Interviewer: The target is a thioredoxin family protein from Halomicrobium.

Target sequence: MSVTLKDFYADWCGPCKTQDPILEELEEDWPDVDFEKVDVDEEQDVANEYQVRSLPTLVVENDDGVVERFVGVTQRDDLEEALQTAEA

Starting minibinder: GKEEFEILYQIFIELIYEFYKAIGLDFIADLAYNFFVNTEDDPEDILEMFDKKLERLEKHLEKLKKKNEKAEKLYEILKKILEEMKKVA

A model of the two together, with the target as the first chain:
Amino acid sequence: MSVTLKDFYADWCGPCKTQDPILEELEEDWPDVDFEKVDVDEEQDVANEYQVRSLPTLVVENDDGVVERFVGVTQRDDLEEALQTAEA
Amino acid sequence: GKEEFEILYQIFIELIYEFYKAIGLDFIADLAYNFFVNTEDDPEDILEMFDKKLERLEKHLEKLKKKNEKAEKLYEILKKILEEMKKVA
């Protein structure tokens, strides 16, 4: 399974800055996962496709589709559980 | 004062919405409005987010293929409102 974590963010989103270090540390332990940042001001079509209505929004997906969606600052443990599910 | 800040805050987020509508970015207009209408932060943090928002709006103006006088006027008004918000914060 190819696993992607999409991070929908904006420069003007304060809580998104809180999320950033959590994702940076997580990425170090999950090198096979594609961590993709999506700037909603630059990639409106992608944000629309994923029906993003709030920031930050994190989406874990694999070849079969969306595994889990998180709205708001999300802690490492919840993200790791979703990544484990997506790899299985 | 606080009442003046809240009035200017509401005007600011409504004009951000109109800016995005003017340049055809309807999805982001709704997303940004919803984000800010649900925001409850200290005035200092709000002003920092608004500074970043204006930086983003300026980038949008720079990338336009055709001149958009409505968006340019809205941007100038937003700058003046943010300056007033800083005075009453």

Designer: All the structures and shifts in binding described here are computed predictions, not measurements.

Interviewer: What is the predicted impact of the binder changes L25N+I28K on binding strength?

Designer: Predicted binding strength increases, and this design becomes the parent. In a binder loop, L25 rests against target Q44, whereas N25 hydrogen-bonds to it. On helix 2, I28 touches target V40 and Q44; K28 still meets Q44 and engages target D41 through a salt bridge and a backbone hydrogen bond. Binder Y20 loses its bond to D41. Polar side chains plausibly suit this polar patch, though neither change can take the credit alone.

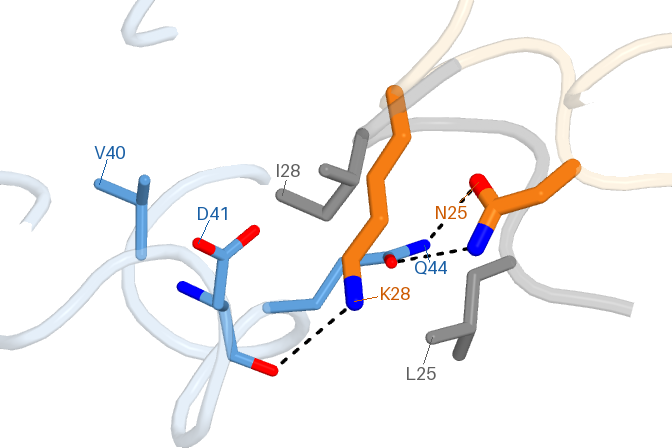
L25N+I28K beside target V40, D41 and Q44, with old side chains gray, new ones orange and target residues blue. Here and below, any dashes link polar atoms that lie close in one sampled model; the text follows the consensus of the predictions, so the two can differ.

Interviewer: Pick the word for the modelled binding of N25E+K28L: stronger or weaker?

Designer: Neither; it is predicted to be about equal, so the parent stays. E25 only grazes target Q44, and L28 leans on Q44 without the lysine's bonds to target D41. Meanwhile, binder L31, R56 and K63 gain contacts with target L55, W12 and E42, respectively. These may compensate, which suggests that the lysine's bonds are replaceable.

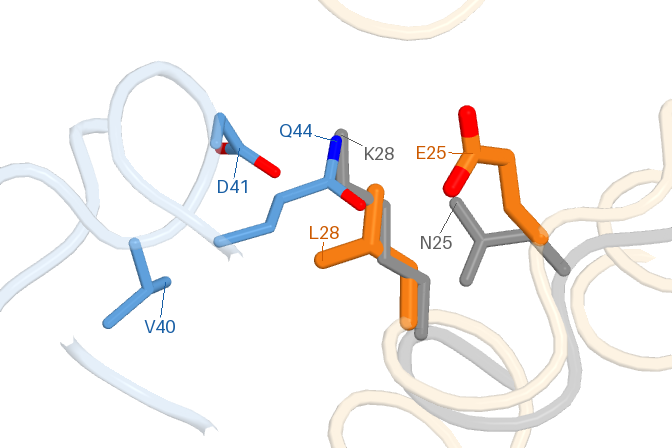
N25E+K28L with target V40, D41 and Q44.

Interviewer: True or false: F35I+K52H is predicted to bind less tightly than the parent.

Designer: True, by a wide margin. In the parent, F35 on helix 2 nestles against target W12, C13, P15 and L55, while K52 on helix 3 touches target D11 and W12. The variant cannot be placed reliably, so its contacts are unknown. Isoleucine may cover that nonpolar surface less well than a phenyl ring, but the histidine could also contribute.

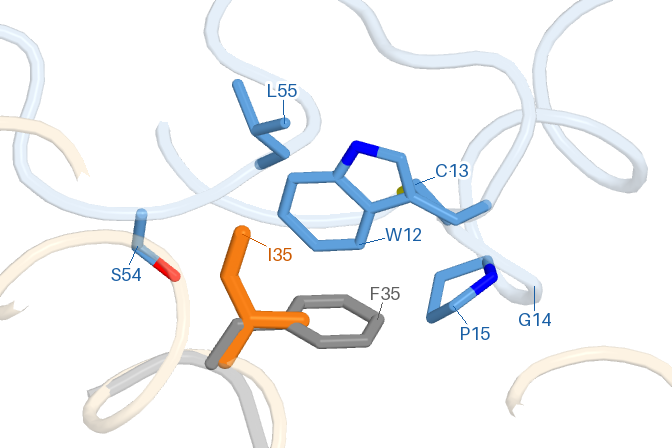
F35I among target W12, C13, P15 and L55.

Interviewer: How is M49L+K52G expected to affect binding strength?

Designer: Expected binding strength drops sharply. Both positions lie on binder helix 3, where M49 meets target W12 and G14, and K52 also flanks W12. No dependable bound arrangement emerges. Leucine is shorter and more branched than methionine, and glycine removes a side chain and can loosen a helix, so either might disturb the fit around the tryptophan.

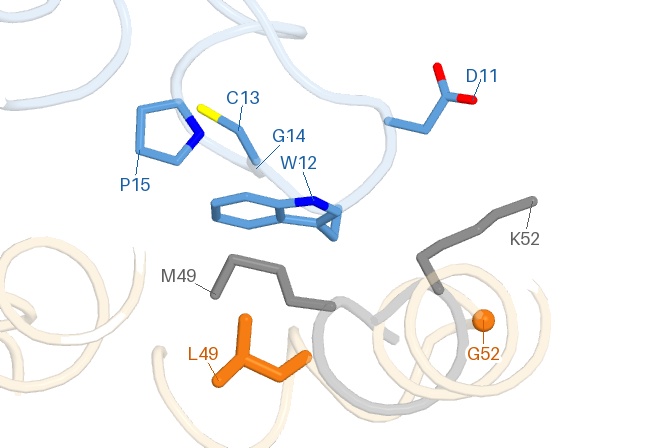
M49L+K52G near target D11, W12 and G14.

Interviewer: Is predicted binding stronger or weaker with F27I+L31S?

Designer: Much weaker in the prediction. On the parent's helix 2, F27 covers target Q44, A47 and N48, and L31 lies against target V40, R53 and S54. Where the variant sits is uncertain. Shrinking both side chains, and making one polar, probably removes much of the nonpolar surface that this stretch of helix offers the target.

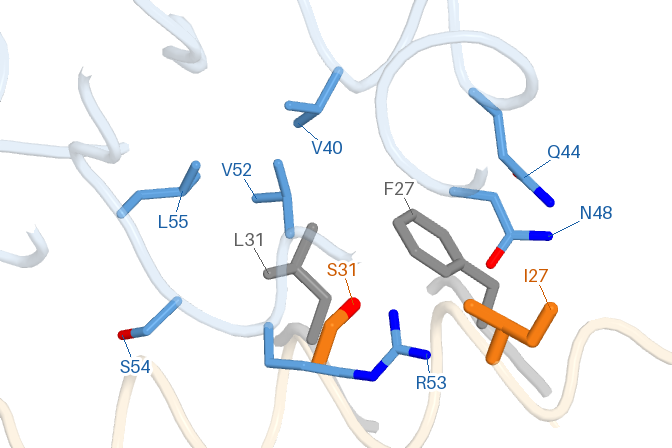
F27I+L31S overlaid on the parent's pose, near target V40, Q44, N48, R53 and S54.

Interviewer: True or false: K53Y+K63R holds the target less tightly in the model.

Designer: True, its modelled hold is far weaker. On binder helix 3, Y53 touches target W12, as K53 does. K63 only brushes target E42, and R63 finds no lasting partner. Elsewhere, binder K28 loses its backbone hydrogen bond and packing with target D41, and binder M49 leaves target G14. Those losses suggest a shifted fit, though which change causes it is unclear.

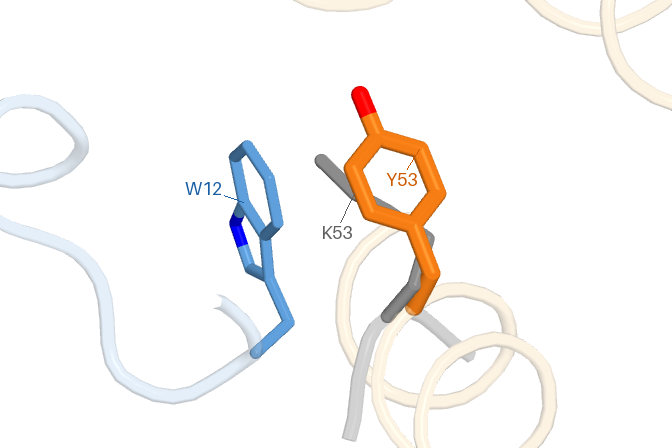
K53Y next to target W12.

Interviewer: What does L31I+K52H do to computed binding strength?

Designer: Computed binding strength falls steeply. Binder I31 retains the leucine's contacts with target V40 and R53, and trades target S54 for V52 and L55. Binder H52 touches target D11 and W12, just as the lysine does. The contacts don't explain a loss this large; even swapping leucine for its isomer is not necessarily harmless, though the histidine may be responsible.

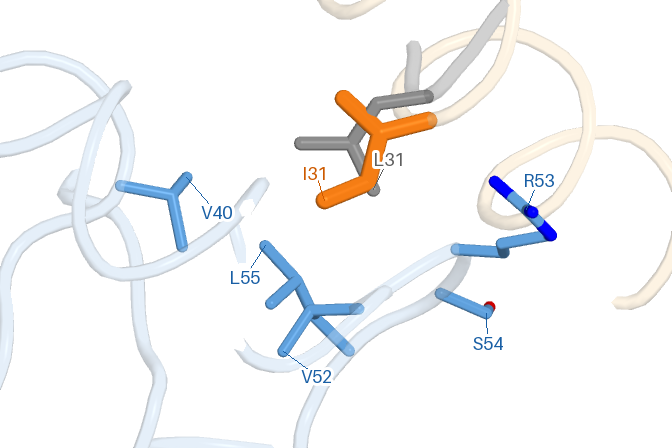
L31I with target V40, V52, R53, S54 and L55.

Interviewer: Which word fits the predicted binding of F35Y+M49Y, stronger or weaker?

Designer: Weaker, and the predicted loss is large. The parent's F35 and M49 together cover the target segment from W12 to P15, and the variant has no trustworthy placement. Tyrosine adds a hydroxyl at 35, which could be costly to bury without a partner, and a rigid ring at 49, which could crowd the site.

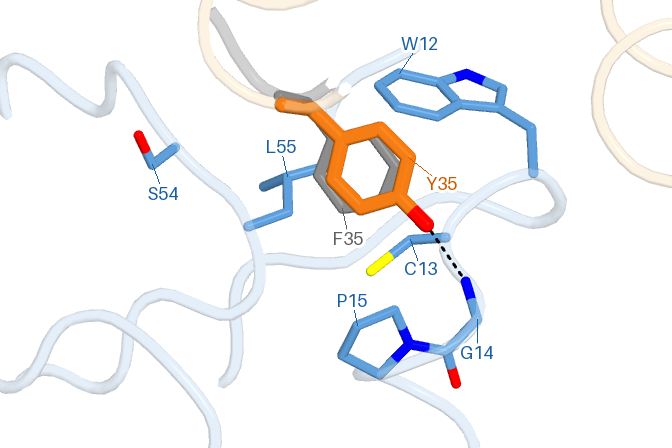
F35Y beside target W12, C13, G14, P15 and L55.

Interviewer: True or false: K52N+R56Q is expected to bind less tightly than the parent.

Designer: True, far less tightly, as modelled. R56 on binder helix 3 forms salt bridges with target D11, D39, D41 and E42. Q56 instead hydrogen-bonds to target W12 and D41, while binder N52 keeps W12 but loses D11. A neutral amide is probably a poor replacement for a positive charge amid these carboxylates, although this pair doesn't isolate it.

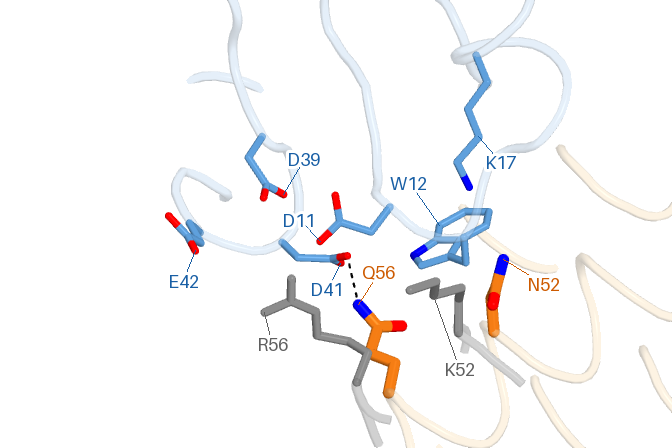
K52N+R56Q with target D11, W12, K17, D39, D41 and E42.

Interviewer: Identify the predicted effect of Y9R+K52D on binding strength.

Designer: Predicted binding strength rises, and both changes join N25 and K28 in the new parent. Position 9 on binder helix 1 has no persistent target contact before or after. D52 gives up the lysine's contact with target D11, stays against W12 and forms a salt bridge with target K17. Binder K63 gains a bridge to target E42, while K28 loses its bridge to target D41 and gains a hydrogen bond to Q44. Pairing with K17 is a plausible explanation, but an indirect contribution from R9 remains possible.

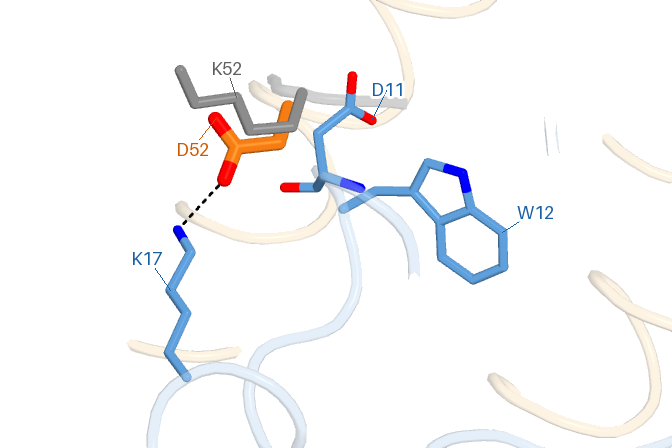
K52D with target D11, W12 and K17.

Interviewer: Against that parent, is the modelled binding of R56Q+K63R stronger or weaker?

Designer: Modelled binding is weaker. Binder R63 preserves the lysine's salt bridge to target E42. Q56 still lies against target W12 and D41, but all the arginine's salt bridges disappear. Binder K28 recovers its bridge to D41, apparently without making up the difference. This again suggests that the acidic patch favors R56.

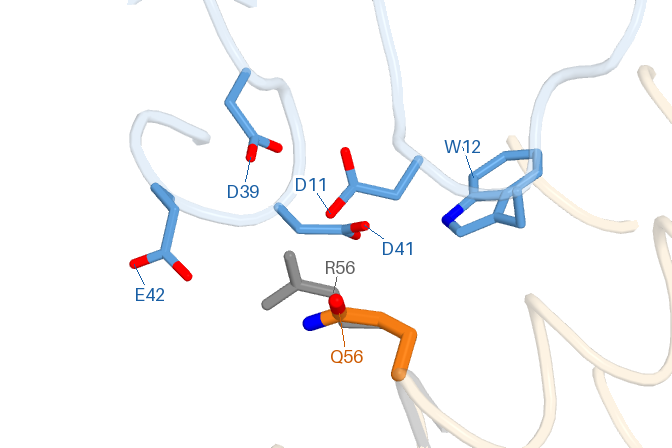
R56Q facing target D11, W12, D39, D41 and E42.

Interviewer: True or false: F27A+R56L has lower predicted affinity than the parent.

Designer: True, predicted affinity is far lower. Alanine removes the binder ring that covers target Q44, A47 and N48, and leucine offers no charge to the acidic patch that R56 engages. There is no reliable complex to inspect, but disrupting two separate parts of the interface at once could account for the drop.

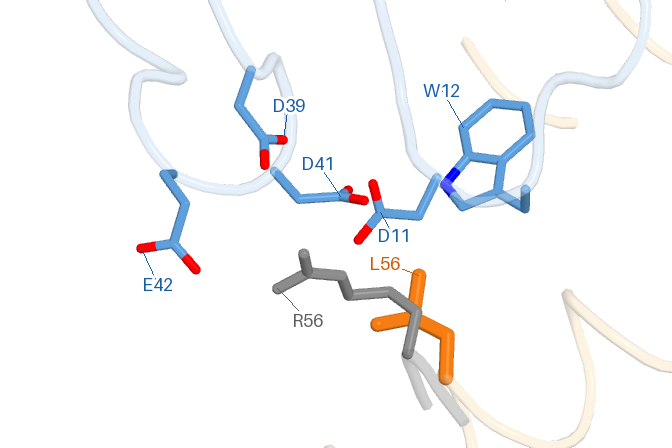
R56L near target D11, W12, D39, D41 and E42.

Interviewer: What impact does F27Q+K59G have on expected binding strength?

Designer: Expected binding strength decreases greatly. Binder Q27 hydrogen-bonds to target Q44, including its backbone, and still touches N48, but lacks the ring's contact with A47. On helix 3, G59 loses the salt bridge that the parent's K59 makes with target D11, and may destabilize the helix. The new hydrogen bonds seem insufficient to repay those costs.

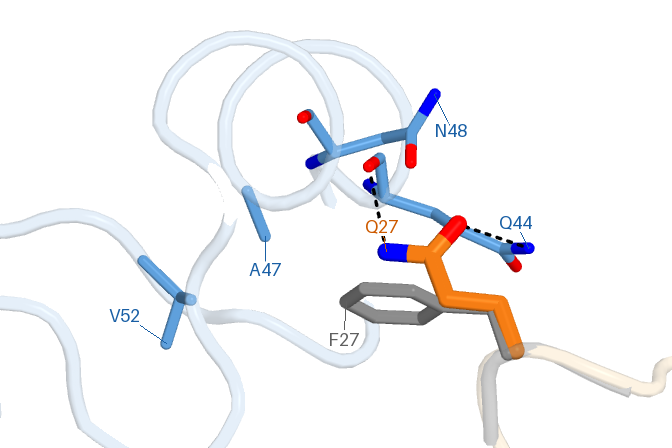
F27Q alongside target Q44, A47, N48 and V52.

Interviewer: Stronger or weaker: what is the prediction for K53N+H60N?

Designer: Far weaker binding is predicted. On binder helix 3, N53 still touches target W12, but N60 no longer maintains the histidine's contact with target D41. Asparagine is short and forms helices reluctantly, so reduced reach or a less stable helix may matter. The contacts alone hardly explain the size of the loss.

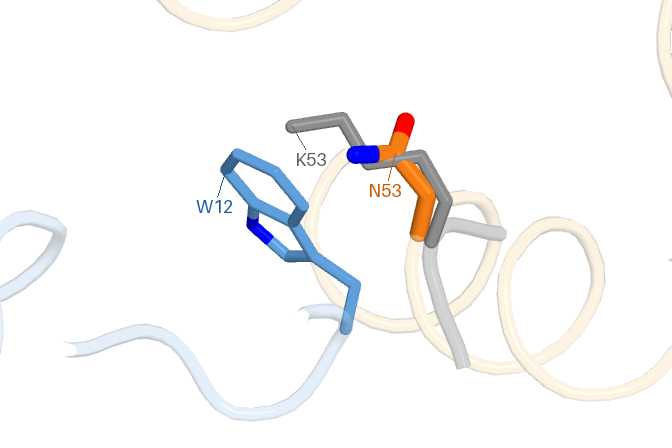
K53N beside target W12.

Interviewer: True or false: F35Y+R56K is computed to bind less tightly than the parent.

Designer: True, and the computed gap is large. The parent's F35 and R56 both touch target W12, one from the nonpolar patch and one from the acidic patch. The variant's position is unresolved. Both changes look conservative, yet tyrosine adds a polar group, and lysine lacks the broad guanidinium that lets arginine engage several carboxylates. Either difference might matter.

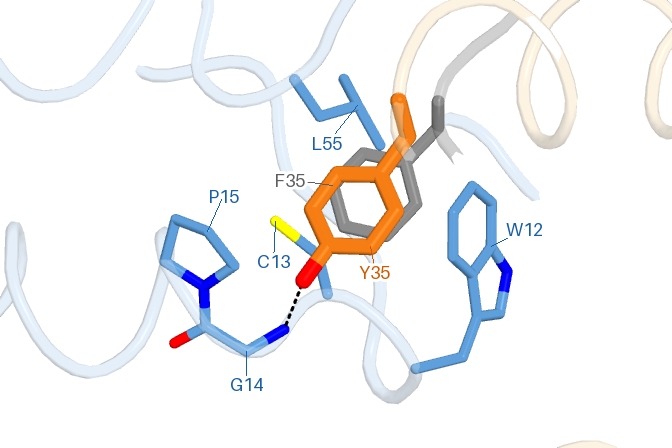
F35Y with target W12, C13, G14, P15 and L55.

Interviewer: How does predicted binding strength respond to F27M+K28E?

Designer: It is predicted to fall a long way, so the parent stays. Methionine replaces the binder ring lying on target Q44, A47 and N48, and glutamate replaces the lysine that hydrogen-bonds to target Q44 and the D41 backbone. No convincing placement results. Since a design with neutral L28 holds up, repulsion between E28 and D41 is one possibility, and loss of the ring is another.

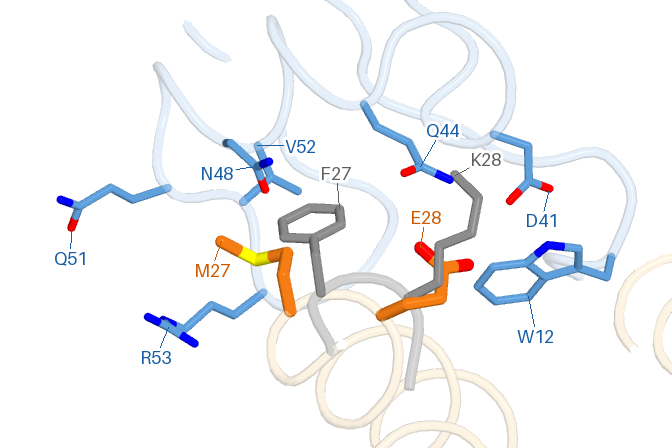
F27M+K28E near target D41, Q44, N48 and V52.

Interviewer: Which design comes out best overall?

Designer: The one carrying Y9R+L25N+I28K+K52D. It is predicted to bind far better than the starting minibinder, and its interface is modelled with confidence.

Final sequence: GKEEFEILRQIFIELIYEFYKAIGNDFKADLAYNFFVNTEDDPEDILEMFDDKLERLEKHLEKLKKKNEKAEKLYEILKKILEEMKKVA

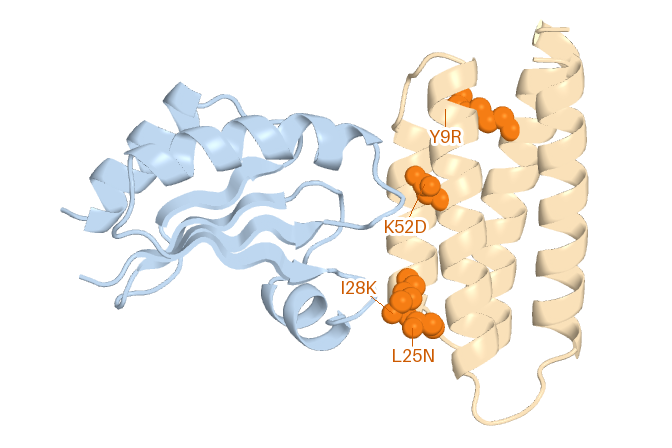
The whole final complex, with the target pale blue, the binder pale orange and side chains that differ from the start as orange spheres.

Interviewer: What does this target want from a binder?

Designer: The predictions favor a nonpolar face on helix 2: F35 against target W12, C13, P15 and L55, L31 against target V40 and R53 through L55, and the F27 ring over target Q44, A47 and N48. Binder F36 and K53 also flank target W12, M49 meets target G14, and N34 hydrogen-bonds to the backbone of target R53.

On helix 3, they favor matched charges: R56 amid target D11, D39, D41 and E42, supported by binder K59, H60 and K63, with an aspartate at 52 facing target K17. Binder positions 25 and 28 allow some latitude, since hydrogen-bonding N25 with K28 fares about as well as E25 with L28.

Because the changes come in pairs, advice on single positions is an inference. The predictions discourage replacing the phenyl rings at 27 and 35, reshaping L31 or M49, exchanging K53 or H60, putting glycine into helix 3, placing an acid at 28, or giving up R56, even for lysine.